Scientist: The target is a putative quinol monooxygenase from Solirubrobacterales: MTPSAQVVVTAIVNVKPEARDEALAALTTGIEGTHGEEGCIAYALHEDTNQPARFVIVEKWATQAALEAHGQADHLKAMFAVVGPLLTEPPTIVFTQPLPVGDEDKSTI

The starting nanobody, numbered sequentially along the chain, is: QVQLVESGGGLVQAGGSLTLSCVASGRNRYFLQRGWFRQAPGKEREFVAAINFVLGRTNYADSVKGRFTISRDDAKNTVYLQMNSLKPEETAVYYCAAAGGFSGSSSESDYDYWGQGTQVTVSS

The two are predicted to dock like this:
Amino acid sequence: MTPSAQVVVTAIVNVKPEARDEALAALTTGIEGTHGEEGCIAYALHEDTNQPARFVIVEKWATQAALEAHGQADHLKAMFAVVGPLLTEPPTIVFTQPLPVGDEDKSTI
Amino acid sequence: QVQLVESGGGLVQAGGSLTLSCVASGRNRYFLQRGWFRQAPGKEREFVAAINFVLGRTNYADSVKGRFTISRDDAKNTVYLQMNSLKPEETAVYYCAAAGGFSGSSSESDYDYWGQGTQVTVSS
Repeated sequence: MTPSAQVVVTAIVNVKPEARDEALAALTTGIEGTHGEEGCIAYALHEDTNQPARFVIVEKWATQAALEAHGQADHLKAMFAVVGPLLTEPPTIVFTQPLPVGDEDKSTI
Repeated sequence: QVQLVESGGGLVQAGGSLTLSCVASGRNRYFLQRGWFRQAPGKEREFVAAINFVLGRTNYADSVKGRFTISRDDAKNTVYLQMNSLKPEETAVYYCAAAGGFSGSSSESDYDYWGQGTQVTVSS
């Protein structure tokens, strides 16, 4: 793995069901800021089809340094300040490296 | 609004042990980065220890490595600082801190929320 290898992140954000629309608005604003960050290759919001207000964000960053800069961004902090009170549990955030097995065209995102 | 409340400070003999606690409460209590700092009389506030929940990393000032341990209890939104083999020069007000992001940094400027502090006095 090279020192500047891409980083893929999965974040699960469980929000109180009654606060779904409020949380979605805050997430949308934070994501719009995130898409402007240098090194943000992807930052894609999803919702669990069986559990409203269980959000999943799939992220891809060009470098570890870009991800670390994202962690200090004002728009990220502002987003957590709004979403934090709406959470039912702490967020789950998993940092990953690719394990490219099988068909190369299908084993990377 | 967020409140960080330290407890567990007090008077202890040199060589002794003390456990500090920091409870986070209020609307935004799920922080990804927590830390401890201390300020002795007449000195600048200095970093002691930090725990980053996202990266699973702890970080310690060189002066406390091997003697202090930071840990967390998620169910109680509480972070602990176990201080062993205490020295008189570690007499200070100890502050807990939390960040709105996830830097893992030892820099005071990376922390957005601060407690009021708890006094630790180490007698010779």

Colleague: All structures and binding changes here are computed, not measured, and reflect how a model judges each variant's interface.

Scientist: What does G to L at binder position 100, in CDR3, do?

Colleague: The glycine only grazes target K77 and F80. The mutant is predicted to bind more tightly and becomes the parent sequence. Leucine rests against target K77 and A81, probably filling space that glycine leaves empty along this helix.

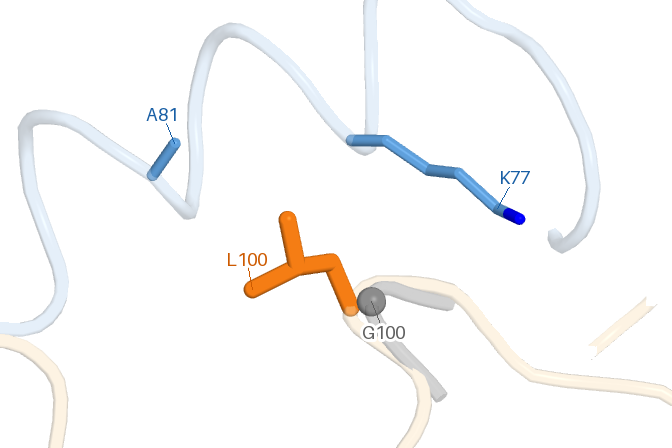
G to L at position 100 beside K77 and A81, with the old side chain gray, the new one orange and target residues blue. Dashes in these pictures mark polar contacts in a single prediction; the text counts only contacts that most of the models share.

Scientist: How about L to G at position 32, in CDR1, with L to R at 55, in CDR2?

Colleague: These leucines touch target F80 and F95, respectively. The modelled interface improves, and both changes carry forward. G32 gives up its contact, while R55 keeps F95 and adds a salt bridge to target E68. In CDR1, R29 engages the target as Y30 loses some contacts. The bridge may help, but neither change is isolated.

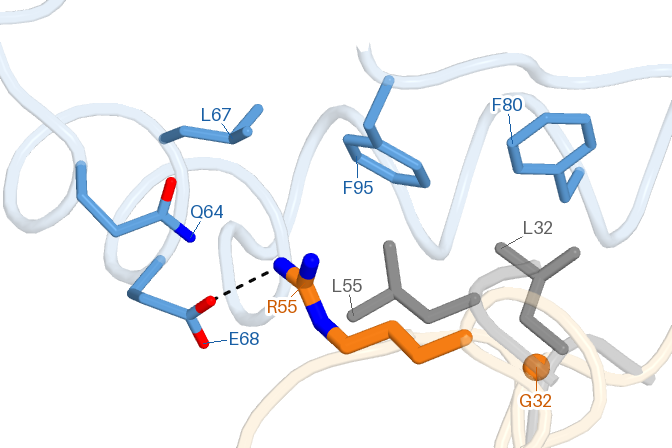
L to G at position 32 and L to R at 55, with target E68, F80 and F95.

Scientist: And R to Y at position 29 with D to S at 112?

Colleague: R29 lies along target L87, T88 and E89, hydrogen bonding to the backbone of G84 and T88. In CDR3, D112 forms a salt bridge with target K77. The pair is predicted to be strongly deleterious, with no reliable pose. Losing either polar anchor could be responsible.

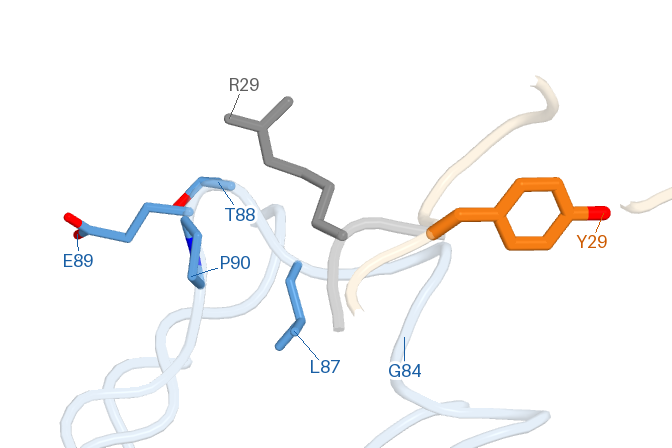
R to Y at position 29, overlaid on the parent pose, near target G84, L87 and T88.

Scientist: What about R to V at position 29 with R to T at 55?

Colleague: R29 follows that target loop, and R55 contacts target E68 and F95. This mutant underperforms in silico. V29 just brushes target G84, and T55 makes no lasting contact. Both side chains are probably too short to replace arginine.

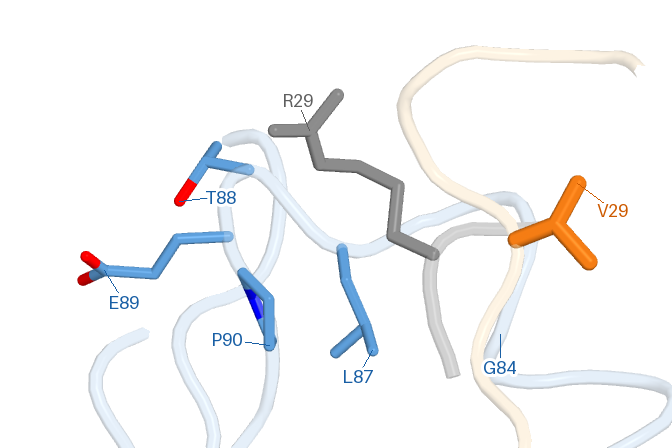
R to V at position 29, with target G84, L87 and T88.

Scientist: What happens with G to R at position 101?

Colleague: This CDR3 glycine lightly touches target G71 and K77. Predicted binding is much weaker, and no convincing pose emerges. Arginine may be too bulky here, and it brings positive charge near the lysine.

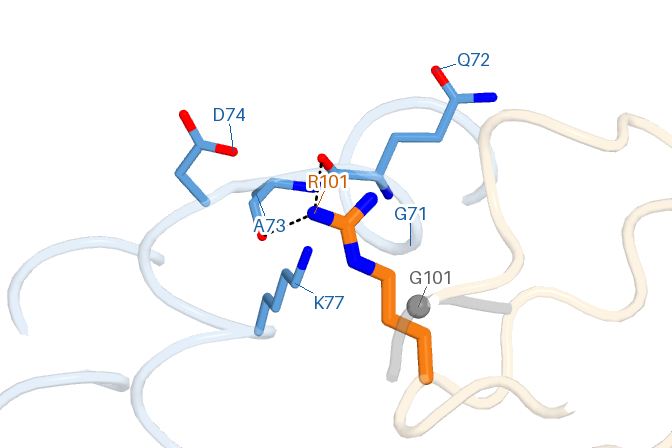
G to R at position 101, near target G71 and K77.

Scientist: Take R to T at position 29 with Y to R at 30.

Colleague: R29 holds the target backbone at G84 and T88, while Y30 lies against target F80 and P91. The modelled interface deteriorates sharply, leaving the placement uncertain. Swapping an aromatic ring for a charge beside nonpolar residues may hurt, as may shortening residue 29.

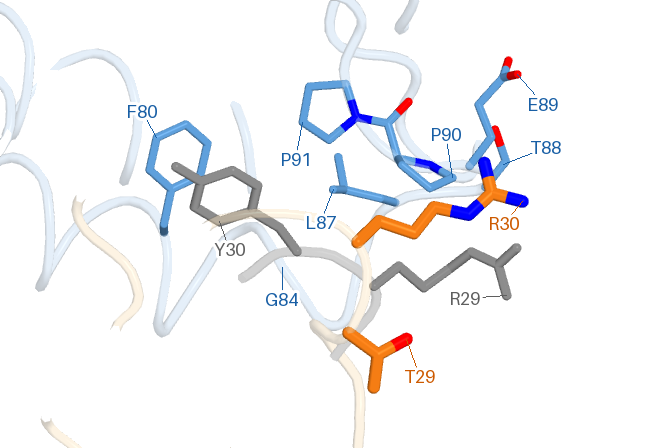
R to T at position 29 and Y to R at 30, overlaid on the parent pose, with target F80, T88 and P91.

Scientist: And F to Y at position 102 with S to K at 103?

Colleague: In CDR3, F102 nestles among target L67, H70, G71, L76 and F95, and S103 hydrogen bonds to target E68. The mutant is predicted to bind far more weakly. Both residues keep backbone bonds to G71, but Y102 loses L67 and H70, and K103 loses the E68 hydrogen bonds without forming a salt bridge. The site may be too snug for an added hydroxyl or a longer side chain.

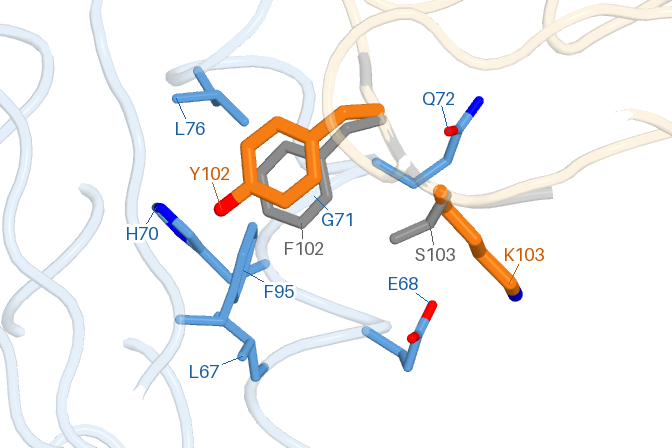
F to Y at position 102 and S to K at 103, with target L67, E68, H70 and G71.

Scientist: How does R to F at position 27 fare with R to S at 55?

Colleague: R27, in CDR1, touches target P85 and sits near the like charge of target K16. R55 pairs with target E68. The mutant underperforms badly in silico and has no dependable pose. Any relief from repulsion may be outweighed by the contacts both arginines give up.

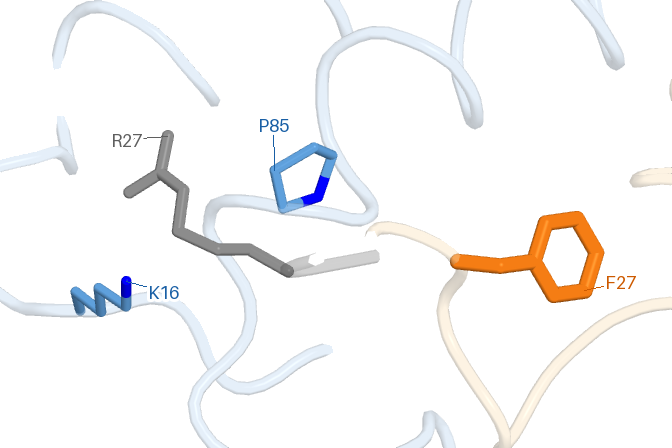
R to F at position 27, overlaid on the parent pose, with target K16 and P85.

Scientist: What about Y to I at position 30 alone?

Colleague: The tyrosine leans on target F80 and P91. This change is predicted to be highly deleterious, and the model cannot place the binder with confidence. Being nonpolar seems insufficient here, so the broad ring probably matters.

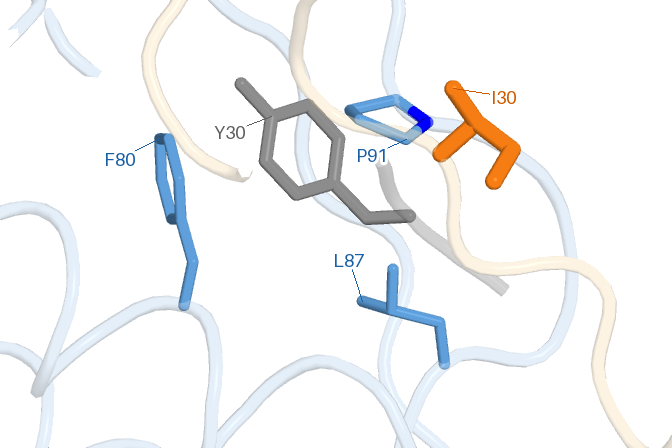
Y to I at position 30, with target F80, L87 and P91.

Scientist: And Q to M at position 33?

Colleague: This CDR1 glutamine has no consistent target contact. The change is predicted to be beneficial and joins the parent sequence. Methionine makes no consistent contact either, but Y30 regains target L87, E89 and P90, while R29 loses G84 and L87. The contacts don't directly explain the gain, though CDR1 may settle differently.

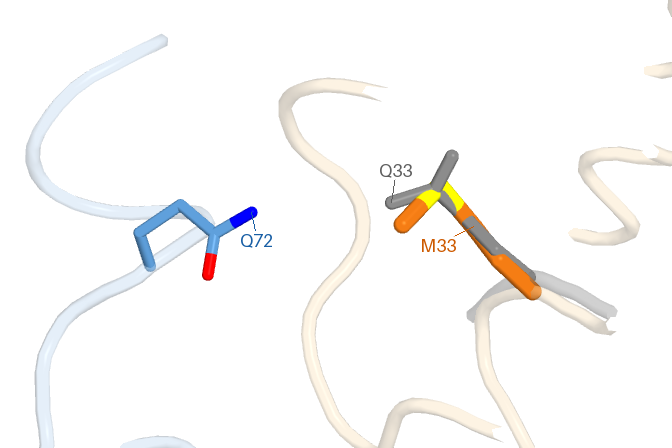
Q to M at position 33, with target Q72.

Scientist: What does L to E at position 100 do?

Colleague: The leucine covers target K77 and A81. The modelled interface deteriorates severely, with no trustworthy pose. Although glutamate could in principle pair with lysine, this spot appears to favor nonpolar packing.

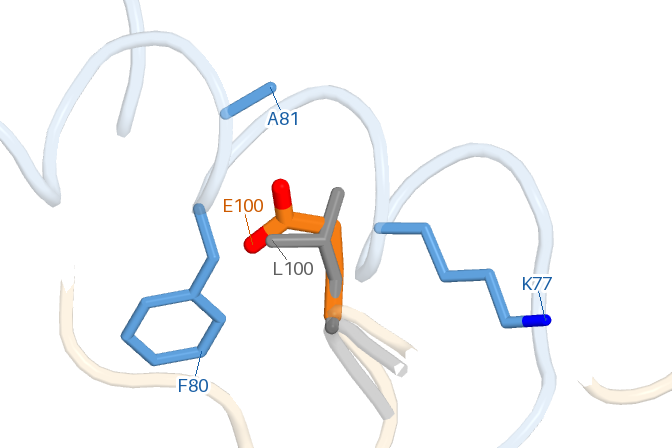
L to E at position 100, with target K77, F80 and A81.

Scientist: And D to K at position 112?

Colleague: The aspartate both packs against target K77 and pairs with its charge. The mutant is predicted to bind much more weakly and finds no clear pose. Reversing the charge likely turns attraction into repulsion.

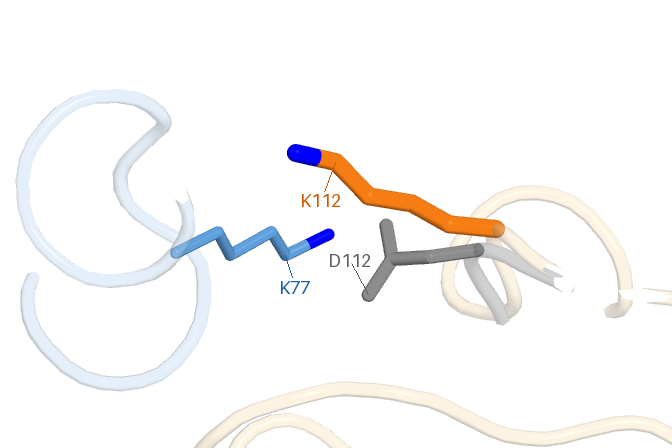
D to K at position 112, overlaid on the parent pose, beside target K77.

Scientist: How about G to L at position 32 with D to S at 110?

Colleague: G32 has no stable contact, and D110, in CDR3, hydrogen bonds to target Q72. The mutant outperforms the parent sequence in silico and replaces it. The restored L32 meets target F80 again, and the S110 backbone bonds to target K77, although binder S103 loses some hydrogen bonds. Covering F80 plausibly helps, but the changes share the credit.

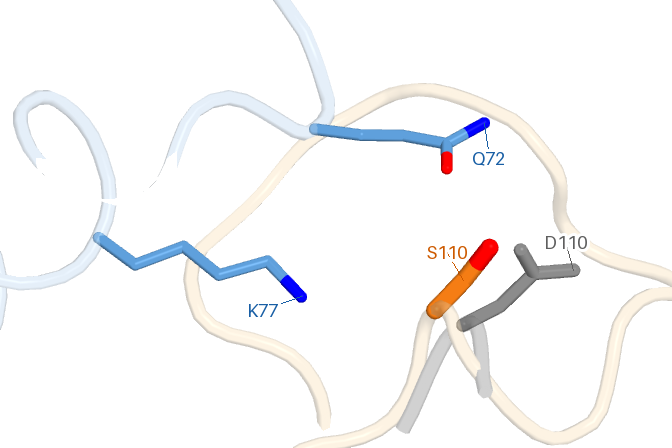
D to S at position 110, with target Q72 and K77.

Scientist: Take S to L at position 103 with S to T at 109.

Colleague: S103 touches target E68 and G71, bonding to the E68 backbone, while S109 only skims target K77. Predicted binding weakens greatly. L103 packs against target E68 and F95, and T109 makes no regular contact. Binder R55 loses both E68 and F95, suggesting that leucine crowds it out, and the bond from binder S110 to K77 also disappears.

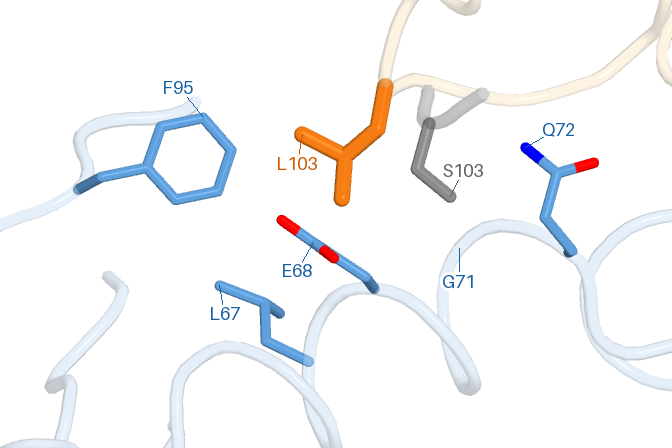
S to L at position 103, with target E68, G71 and F95.

Scientist: What about F to L at position 102 with D to E at 112?

Colleague: F102 fills the hollow around target L67, L76 and F95, and D112 bridges to target K77. Though conservative, the pair is predicted to be strongly deleterious, with no credible pose. Leucine may underfill the hollow, or glutamate's extra length may misplace the charge.

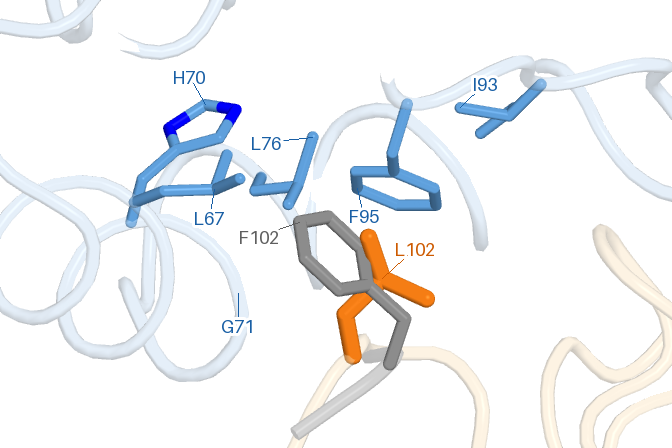
F to L at position 102, with target L67, H70, L76 and F95.

Scientist: And N to W at position 28 with G to Q at 101?

Colleague: N28, in CDR1, hydrogen bonds to the backbone of target F80 and touches G84 and P85. G101 grazes target G71, L76 and K77. The mutant falls far behind in silico, its pose unresolved. Both changes add bulk close to the target, so crowding is plausible.

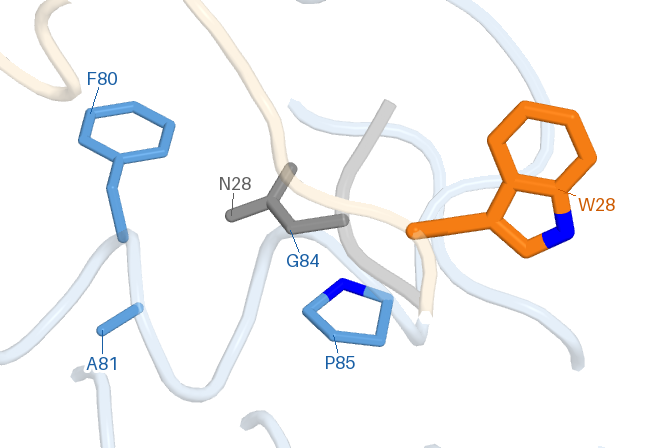
N to W at position 28, overlaid on the parent pose, with target F80, G84 and P85.

Scientist: What happens with N to R at position 28 and D to Y at 112?

Colleague: N28 bonds to the target's F80 backbone, and D112 pairs with target K77. The modelled interface deteriorates markedly, and no firm pose remains. Replacing two short polar anchors with large residues probably spoils the fit, though their effects can't be separated.

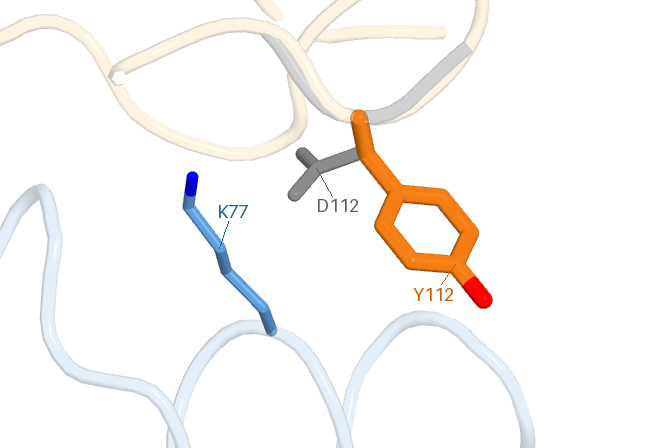
D to Y at position 112, overlaid on the parent pose, beside target K77.

Scientist: Which design comes out best overall?

Colleague: The one carrying M33, R55, L100 and S110, with L32 restored. It has a confident modelled interface and is predicted to bind much more tightly than the start: QVQLVESGGGLVQAGGSLTLSCVASGRNRYFLMRGWFRQAPGKEREFVAAINFVRGRTNYADSVKGRFTISRDDAKNTVYLQMNSLKPEETAVYYCAAALGFSGSSSESSYDYWGQGTQVTVSS

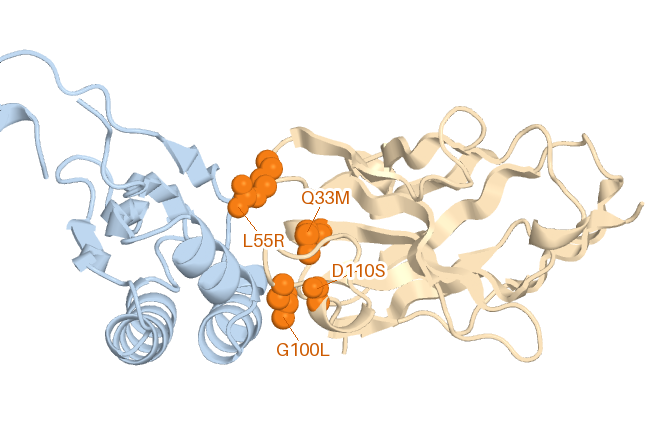
The final complex, with the target pale blue, the binder pale orange and side chains that differ from the start as orange spheres.

Scientist: So what does this target want from a binder?

Colleague: The predictions favor nonpolar packing on its helices and adjoining strand and loop. Binder F102 fills the hollow by target L67, L76 and F95, V54 touches target I93 and F95, L100 and L32 cover the area around target F80, and aromatic Y30 lies on the loop at target L87 to P90. Methionine is favored at binder position 33, apparently indirectly.

They also favor well-placed polar anchors: binder D112 and the S110 backbone to target K77, R55 to target E68, and small N28 and S103 to the target backbone. They argue against enlarging binder G101, putting glutamate at 100, reversing the charge at 112 or trading the ring at 30 for isoleucine. Replacing binder R27, N28, R29, F102 or S103 also looks risky, although that evidence comes only from paired changes.